# An antibody Fv against a Sutterellaceae transcriptional regulator

The site poses a problem of mixed chemistry: greasy side chains lie among polar groups and charges, and a binder must cover the former without stranding the latter away from water. The target is a transcriptional regulator from Sutterellaceae, possibly a single domain of it, and the binder is an antibody Fv. Nothing here is measured in a lab: a model predicts each structure, and its rating of the interface decides each outcome.

Target: MTLDQFLKQVGRGSAKKLAEAVGVPTSNVSMWRSGKQRPPADKCKLIEQATLGAVTRKELRPDIFD

Starting design: VH: EVQLVESGGGLVQPGGSLRLSCAASGFTDSNYYMHWVRQAPGKGLEWVGAIDIGNGNTNYADSVKGRFTISADTSKNTAYLQMNSLRAEDTAVYYCARGGSKILPYVPFYWGQGTLVTVSS VL: DIQMTQSPSSLSASVGDRVTITCRASQVIDNELAWYQQKPGKAPKLLIYAASILFSGVPSRFSGSGSGTDFTLTISSLQPEDFATYYCQQAYSLPLTFGQGTKVEIK

This is the structural model for those sequences.
């Protein structure tokens, strides 16, 4: 599933909680979910772990991950 | 491979004490919740308490508050449940279960096999 | 504390049946609900979290729905390995609380 779909499903404060989980400012997560910026490769792995596999590194960066 | 292994269960008299251990392996992150959940024979699941591994904060169910203490040794990747003043109603299989990081802390998604505690005269 | 009520307490079904289990929270918990499967002598296994997100490795015949206070677990075509007890759990606040369980038995 997409990062935006996941964060909407988890609901309240999810962007802030994900930002804390992967060690970035909340604004980075906002830019990632809107598509304004793409997450770096090392953050893709952390996002996948933090979402229990629901948002995969391949979903986040298909140009980097198979 | 991710594993959680509980140990330390056994038979104990009312008023006695036991210490349970939960050894974690195969996890690479250090910022998560570890939950203790128990199940009395033939009954449902009851949350006992949890520790935030990242900061050491603990929370307990009212039924065990003041009698049970949760701690962790991060150098050994092991959480502990110290059970004091045990009662017959504490008889159960005790599971440790790993919650997620800050986004999903209250979803135990990996569970150990459980260890049986019997409190009987 | 948030109380979780499951229905039914037990059911009998045949392989291939569609099975529906419901769970109600005593207060609004948004989407913060998980479903577990437990077989005798085994630890619970996570099936679904955040009301509808399927955990990795869980078969697609399992699905979750609902929000707020009313939630449903559906097994679209029951398989032999699905005979077990199912629990809902609110993930909204401590203390964590579970439904009383629903035993799914072979007919």
């Amino acid at each position: 599933m997409t990062l935006d779909q996941f964060l909407k499903q988890v609901g309240r404060g999810s962007a802030k909680k994900l930002a804390e989980a992967v060690g970035v400012p909340t604004s980075n997560v906002s830019m990632w979910r809107s598509g304004k910026q793409r997450p770096p490769a090392d953050k893709c792995k952390l996002i996948e772990q933090a979402t229990l596999g629901a948002v995969t590194r391949k979903e986040l960066r298909p140009d980097i991950f198979d | 491979e991710v594993q959680l292994v509980e140990s330390g269960g056994g038979l104990v008299q009312p008023g006695g004490s036991l210490r349970l251990s939960c050894a974690a392996s195969g996890f690479t992150d250090s910022n998560y919740y570890m939950h203790w959940v128990r199940q009395a024979p033939g009954k449902g699941l009851e949350w006992v308490g949890a520790i935030d591994i990242g900061n050491g904060n603990t929370n307990y169910a009212d039924s065990v508050k003041g009698r049970f203490t949760i701690s962790a040794d991060t150098s050994k990747n092991t959480a502990y449940l110290q059970m004091n003043s045990l009662r017959a109603e504490d008889t159960a299989v005790y599971y440790c279960a790993r919650g997620g990081s800050k986004i999903l802390p209250y979803v135990p998604f990996y569970w150990g096999q459980g260890t049986l505690v019997t409190v009987s005269s | 504390d948030i109380q979780m009520t499951q229905s039914p307490s037990s059911l009998s079904a045949s392989v291939g049946d569609r099975v529906t289990i419901t769970c109600r929270a005593s207060q609004v918990i948004d989407n913060e609900l998980a479903w577990y499967q437990q077989k005798p002598g085994k630890a619970p296994k996570l099936l679904i979290y955040a009301a509808s997100i399927l955990f990795s490795g869980v078969p697609s015949r399992f699905s979750g729905s609902g929000s707020g206070t009313d939630f449903t677990l559906t097994i679209s075509s029951l398989q032999p390995e699905d005979f077990a007890t199912y629990y809902c759990q609110q993930a909204y606040s401590l203390p964590l609380t579970f439904g009383q369980g629903t035993k799914v038995e072979i007919k």

Numbering is sequential along each chain and follows no antibody scheme. At the start, heavy-chain CDR-H3 reaches the target's F6, K17, L18, E20, A50 and loop residue L52. The light chain meets the target's M1, F6, Q9, R12, T51 and L52. Each step mutates the running best, initially this design, and is compared with it.

## Around the target's L52 and Q9

Problem 1. What happens with heavy-chain F109M and light-chain Y49L?

Solution. The predicted loss is large. Both original rings rest on the target's L52, and light-chain Y49, a framework residue, also hydrogen-bonds to the target's T51 backbone. The replacements are greasy but lack rings, and leucine cannot make that bond. The variant has no reliable docking, so its contacts are unknown.

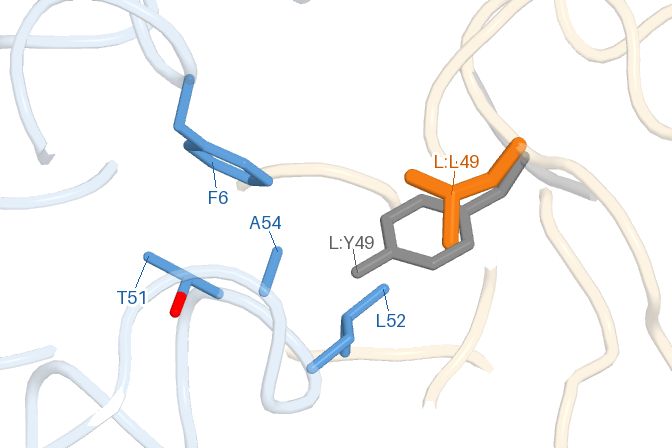
Light-chain Y49L near target F6, T51, L52 and A54, with the old side chain gray, the new one orange and target residues blue. The close-ups each come from a single predicted structure, whose polar contacts are dashed; the text counts only contacts that most of the models share.

Problem 2. How does light-chain S52P/I53W fare in CDR-L2?

Solution. It ranks far lower. Light-chain S52 originally hydrogen-bonds to the target's Q9, while its neighbor I53 lies against target M1, F6 and Q9. Proline constrains the backbone and tryptophan needs much more room. Either might disturb the loop, but the model cannot place this variant with confidence.

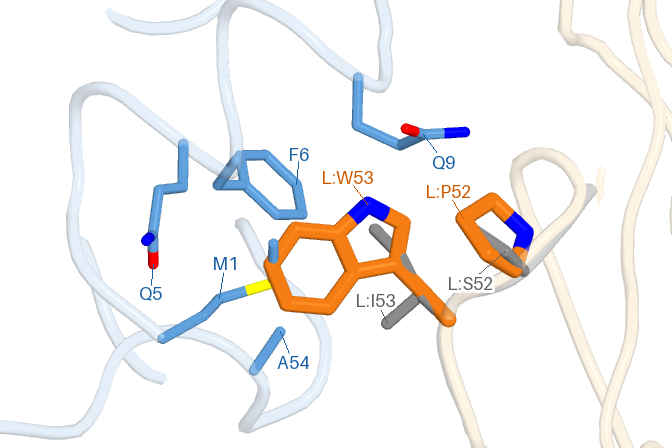
Light-chain S52P/I53W, laid onto the earlier design's pose, near target M1, Q5, F6 and Q9.

## CDR-H3 and its light-chain neighbors

Problem 3. What follows from heavy-chain I103M with light-chain N31Q/A50N?

Solution. The set is predicted to diminish binding sharply. Methionine keeps the isoleucine's contacts with target F6, K17, L18 and A50, adding V10 and S14. Light-chain N50 keeps its backbone bond to target Q9, adds a bond to that residue's backbone and touches V10. However, the longer light-chain Q31 loses the CDR-L1 hydrogen bond to the Q9 backbone. Extra contacts evidently do not guarantee a gain.

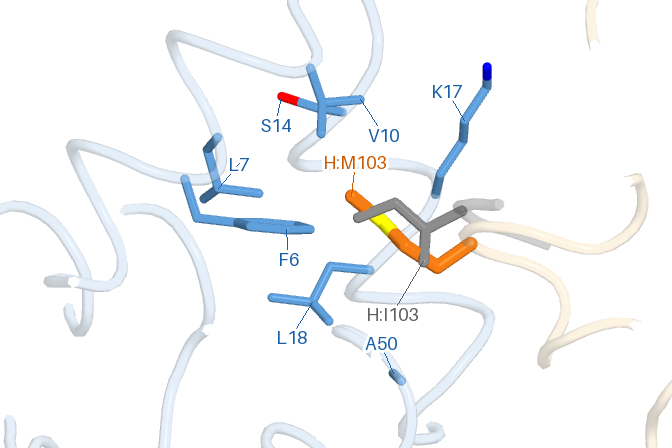
Heavy-chain I103M among target F6, V10, S14, K17, L18 and A50.

Problem 4. Where does heavy-chain S101D/F109L with light-chain Y49W rank?

Solution. Far lower than the running best. Heavy-chain D101 settles against target A21, which serine only skimmed, and L109 still meets target L52. The tryptophan spreads over target F6, V10, T51 and L52 but lacks the tyrosine's bond to the T51 backbone. Heavy-chain I103 also loses target L18 and A50, perhaps because the larger ring shifts the fit.

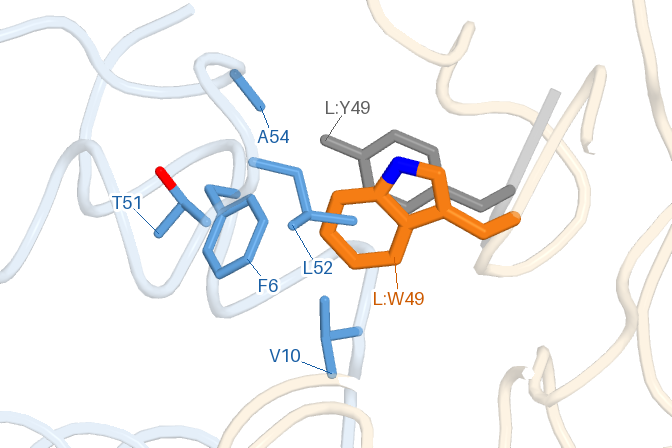
Light-chain Y49W beside target F6, V10, T51 and L52.

Problem 5. What does light-chain E32F/Y49L/Y92T do?

Solution. It gives a predicted loss. In CDR-L1, phenylalanine trades a salt bridge with target R12 for contact with V10. In CDR-L3, threonine gives up the tyrosine's backbone bond and packing with R12. Light-chain L49 loses the bond to target T51 and only grazes L52. Heavy-chain S101 gains contact with target A50, but that seems little compensation for the polar links removed.

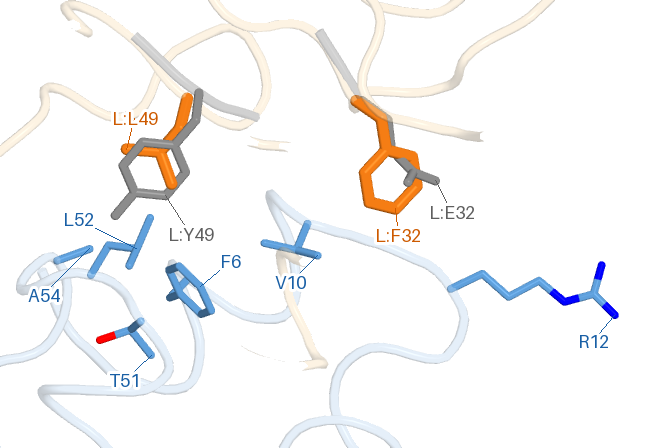
Light-chain E32F/Y49L near target V10, R12, T51 and L52.

Problem 6. How does heavy-chain S101T/I103P with light-chain S52T compare?

Solution. The variant ranks lower. Both threonines behave like the serines they replace: the heavy-chain one skims target A21 and A50, and the light-chain one bonds to Q9. Proline keeps target F6, K17 and L18 but exchanges A50 for V10. Heavy-chain K102 even gains a salt bridge with target E20, and L104 reaches F6. The contacts do not explain the loss, though proline may constrain CDR-H3 unfavorably.

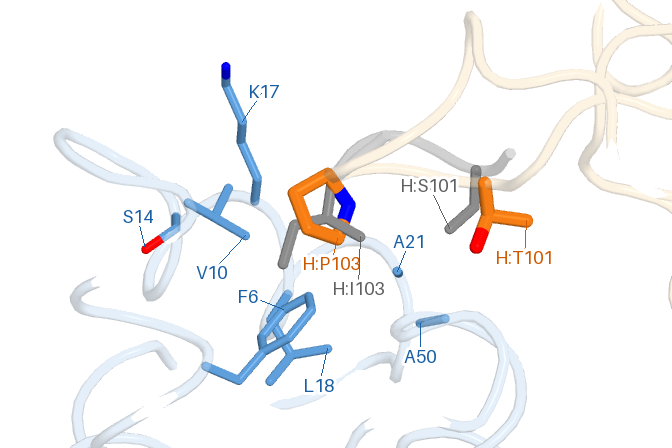
Heavy-chain S101T/I103P near target F6, V10, K17, L18, A21 and A50.

## CDR-H2, CDR-L2 and the helical face

Problem 7. What is the effect of heavy-chain I53V alone, in CDR-H2?

Solution. A predicted loss results, although neither side chain steadily touches the target. Heavy-chain S101 gains packing and a backbone bond with target A50, and L104 reaches V10. Meanwhile heavy-chain I103 loses target F6, and both heavy-chain L104 and light-chain Y49 lose packing with L52. The effect is presumably indirect.

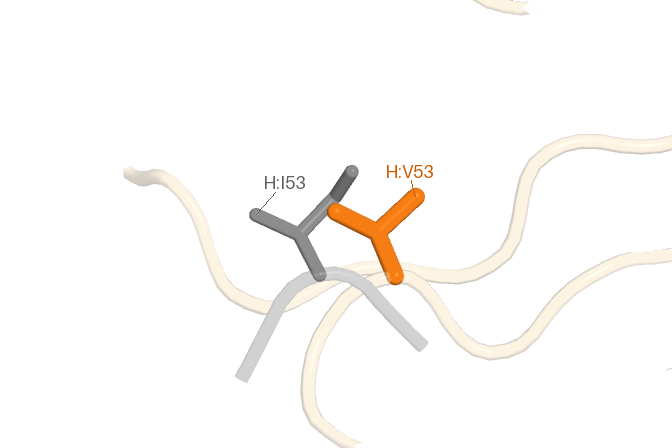
Heavy-chain I53V, with no target residue close enough to be drawn.

Problem 8. What about light-chain A50I in CDR-L2?

Solution. The ranking is essentially unchanged. The bond to target Q9 comes from the binder's backbone and survives, while isoleucine adds side-chain contact with Q9. Elsewhere, heavy-chain T28 bonds to target Q49, heavy-chain S101 meets A21, and light-chain Y49 bonds to the L52 backbone. The added bulk seems tolerated without benefit, and alanine stays.

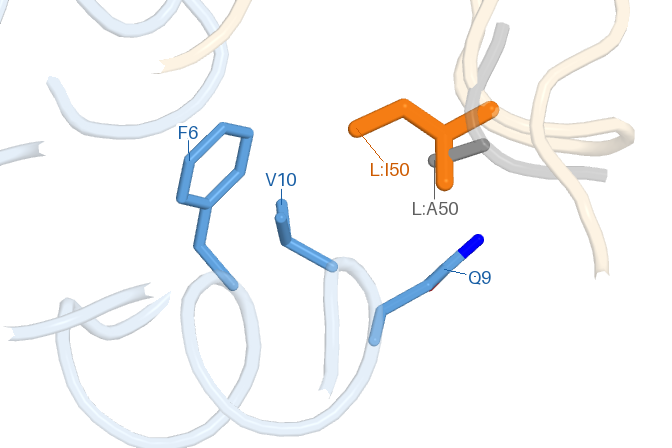
Light-chain A50I beside target F6, Q9 and V10.

Problem 9. How does heavy-chain S101Q/I103T with light-chain E32D fare?

Solution. It is predicted to diminish binding. Glutamine sits more fully against target A21 and A50 than serine does. Threonine keeps target K17 and L18 and bonds to the A50 backbone, but loses F6. The shorter aspartate drops the salt bridge with target R12 and only brushes V10. Reduced cover of the greasy patch is one plausible cause.

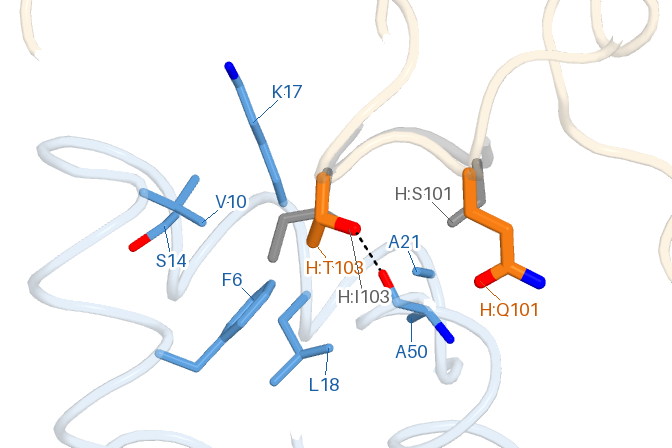
Heavy-chain S101Q/I103T near target F6, K17, L18, A21 and A50.

Problem 10. What does light-chain S52A do by itself?

Solution. It ranks higher and becomes the running best. Alanine gives up the serine's hydrogen bond to target Q9 and hardly reaches it, and light-chain F55 loses its packing with target L52. These contacts do not explain the gain, but they suggest that the bond is dispensable. An exposed hydrogen bond often earns little, because water can satisfy both partners.

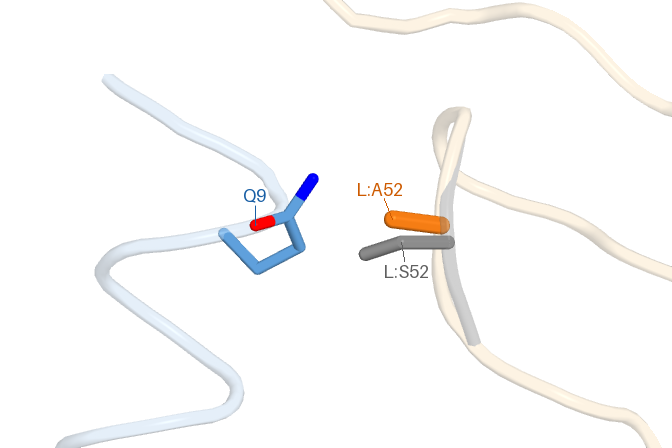
Light-chain S52A beside target Q9.

## The hydrophobic center and its rim

Problem 11. With light-chain A52 carried forward, what comes of heavy-chain L104I and light-chain E32Y/Y49I?

Solution. A large predicted loss follows. Heavy-chain I104 keeps target L52 and adds F6, while I103 loses F6. Light-chain E32, which in the running best only skims target K17 and no longer pairs with R12, becomes a tyrosine bonded to the V10 backbone. Light-chain I49 retains target L52 but cannot bond to T51. That missing bond is a suspect, as in the other replacements of this tyrosine.

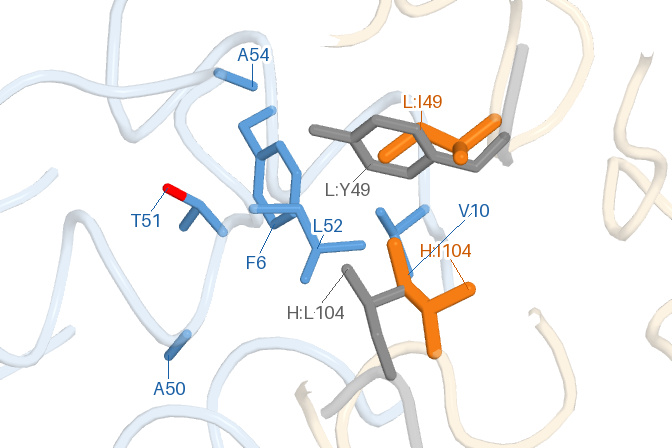
Heavy-chain L104I and light-chain Y49I near target F6, V10, T51 and L52.

Problem 12. Where does heavy-chain I103L/F109E land?

Solution. It ranks lower than the running best. Leucine preserves the isoleucine's contacts with target F6, S14, K17, L18 and A50, and adds T51. Heavy-chain S101 gains a bond to the target's A50 backbone. Glutamate still touches target L52, but puts a charge against a greasy side chain. Stripping water from that charge may be the cost, though the pair is not separated here.

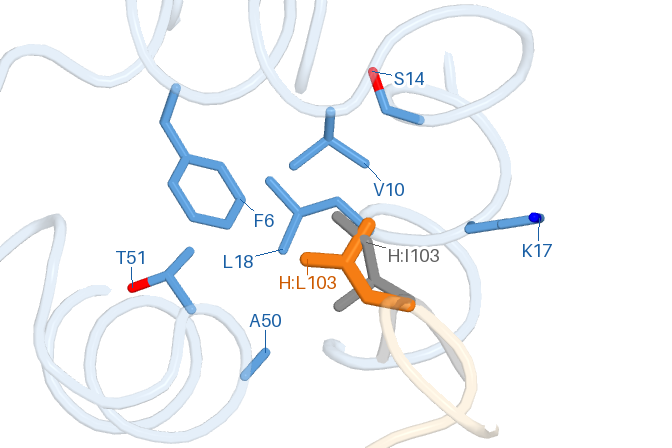
Heavy-chain I103L among target F6, S14, K17, L18, A50 and T51.

Problem 13. What happens with heavy-chain F109Y and light-chain E32D?

Solution. The pair is predicted to boost binding, and both mutations join the running best. Tyrosine keeps a ring against target L52 and adds a hydroxyl that could face water. Aspartate swaps a glancing contact with target K17 for one with V10. The contacts change too little to explain the gain or to credit either mutation.

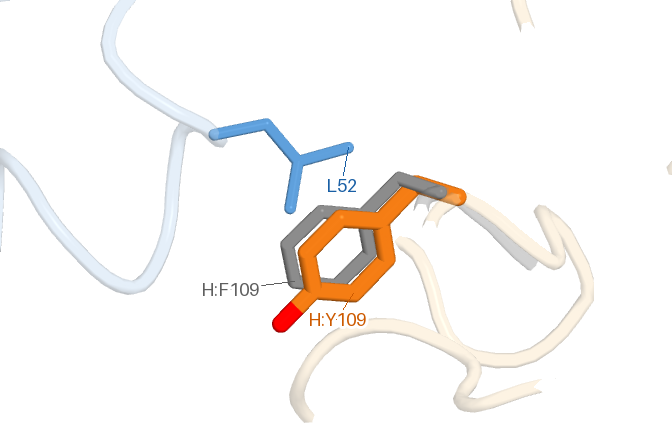
Heavy-chain F109Y beside target L52.

Problem 14. How does heavy-chain I53V/I103L with light-chain F55Y compare?

Solution. This is a predicted gain, and all three mutations are carried forward. Leucine covers the same target residues as isoleucine: F6, S14, K17, L18 and A50. Heavy-chain V53 stays clear of the target, and the CDR-L2 tyrosine, like phenylalanine, only brushes target L52. The contacts offer no clear cause. Heavy-chain I53V ranks lower alone in step 7, so its effect may depend on context, or the other mutations may outweigh it.

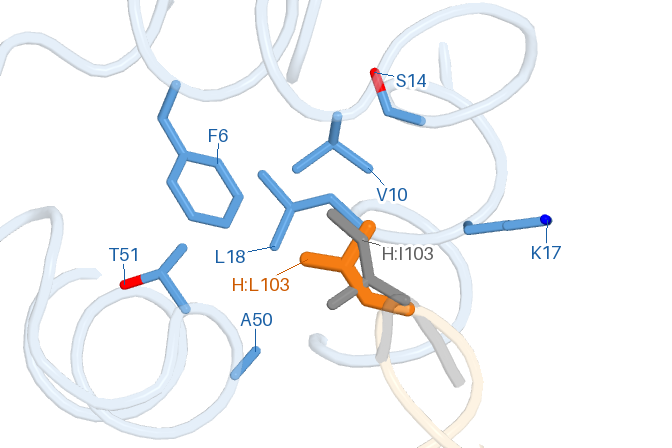
Heavy-chain I103L near target F6, S14, K17, L18 and A50.

Problem 15. What follows from heavy-chain L104P with light-chain A51V/I53G?

Solution. The design ranks far lower. In the running best, heavy-chain L104 lies against target T51 and L52, light-chain A51 skims Q9, and light-chain I53 covers M1, F6 and Q9. Glycine removes a greasy side chain, proline restricts CDR-H3, and valine adds bulk within CDR-L2. No dependable binding geometry emerges, so any blame is conjecture.

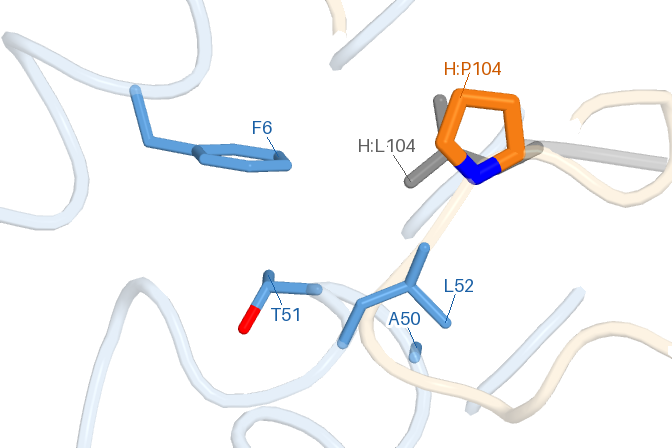
Heavy-chain L104P, laid onto the earlier design's pose, near target F6, A50, T51 and L52.

Problem 16. What do heavy-chain L103N and light-chain A52L do together?

Solution. They bring a large predicted loss. Asparagine keeps target L18 and bonds to the A50 backbone, but gives up F6, S14 and K17. The light-chain leucine presses against target Q9, which alanine hardly reaches. As with threonine in step 9, a polar bond at heavy-chain 103 seems a poor trade for hydrophobic cover, though the light-chain mutation may contribute.

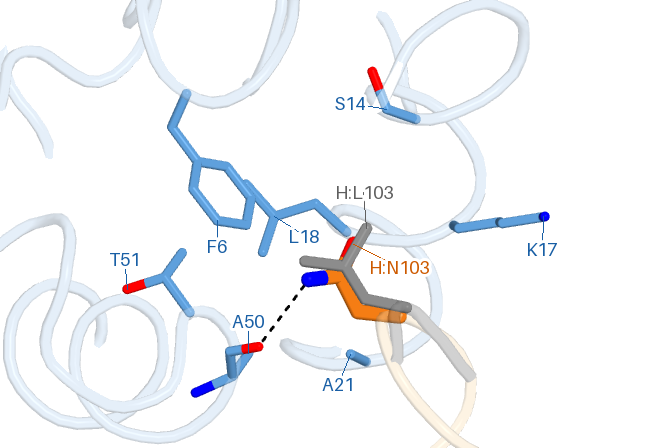
Heavy-chain L103N near target F6, S14, K17, L18 and A50.

## The whole interface

The overall best is the design from step 14, carrying heavy-chain I53V/I103L/F109Y and light-chain E32D/S52A/F55Y. It ranks far higher than the start, and its predicted interface is confident.

Final design: VH: EVQLVESGGGLVQPGGSLRLSCAASGFTDSNYYMHWVRQAPGKGLEWVGAIDVGNGNTNYADSVKGRFTISADTSKNTAYLQMNSLRAEDTAVYYCARGGSKLLPYVPYYWGQGTLVTVSS VL: DIQMTQSPSSLSASVGDRVTITCRASQVIDNDLAWYQQKPGKAPKLLIYAAAILYSGVPSRFSGSGSGTDFTLTISSLQPEDFATYYCQQAYSLPLTFGQGTKVEIK

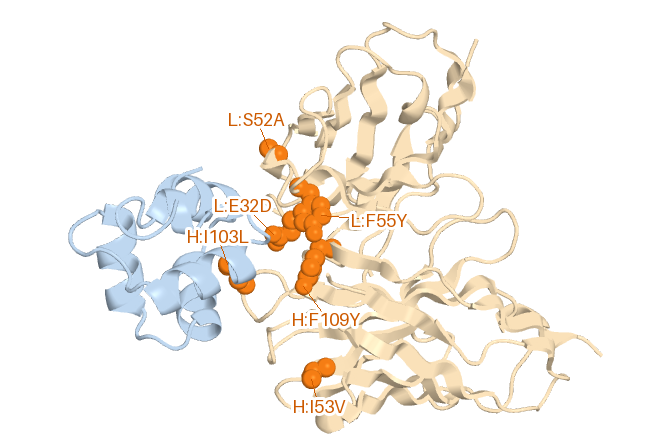
The whole final complex, with the target pale blue, the binder pale orange and the side chains that differ from the start as orange spheres.

The predictions favor a hydrophobic center built on CDR-H3. Heavy-chain 103 suits a branched aliphatic side chain, leucine or isoleucine, spanning target F6, K17, L18 and A50. The target's L52 is covered by heavy-chain L104, V107 and an aromatic ring at 109, with tyrosine in the best design. Light-chain I53 covers target M1, F6 and Q9.

Around that center, the predictions favor keeping light-chain Y49, whose ring meets target L52 while it bonds to the T51 backbone, and the bonds from light-chain N31 and the A50 backbone to target Q9. Light-chain 52 does best as a small alanine. Heavy-chain T28 bonds to target Q49 and heavy-chain K102 rests against E20, while the starting salt bridge to target R12 appears dispensable.

The changes to avoid, on these predictions, are replacing light-chain Y49 or I53, putting a polar residue at heavy-chain 103, removing the ring at heavy-chain 109, and adding proline to the contacting loops. Each is tested only alongside other mutations, so these warnings are inferences.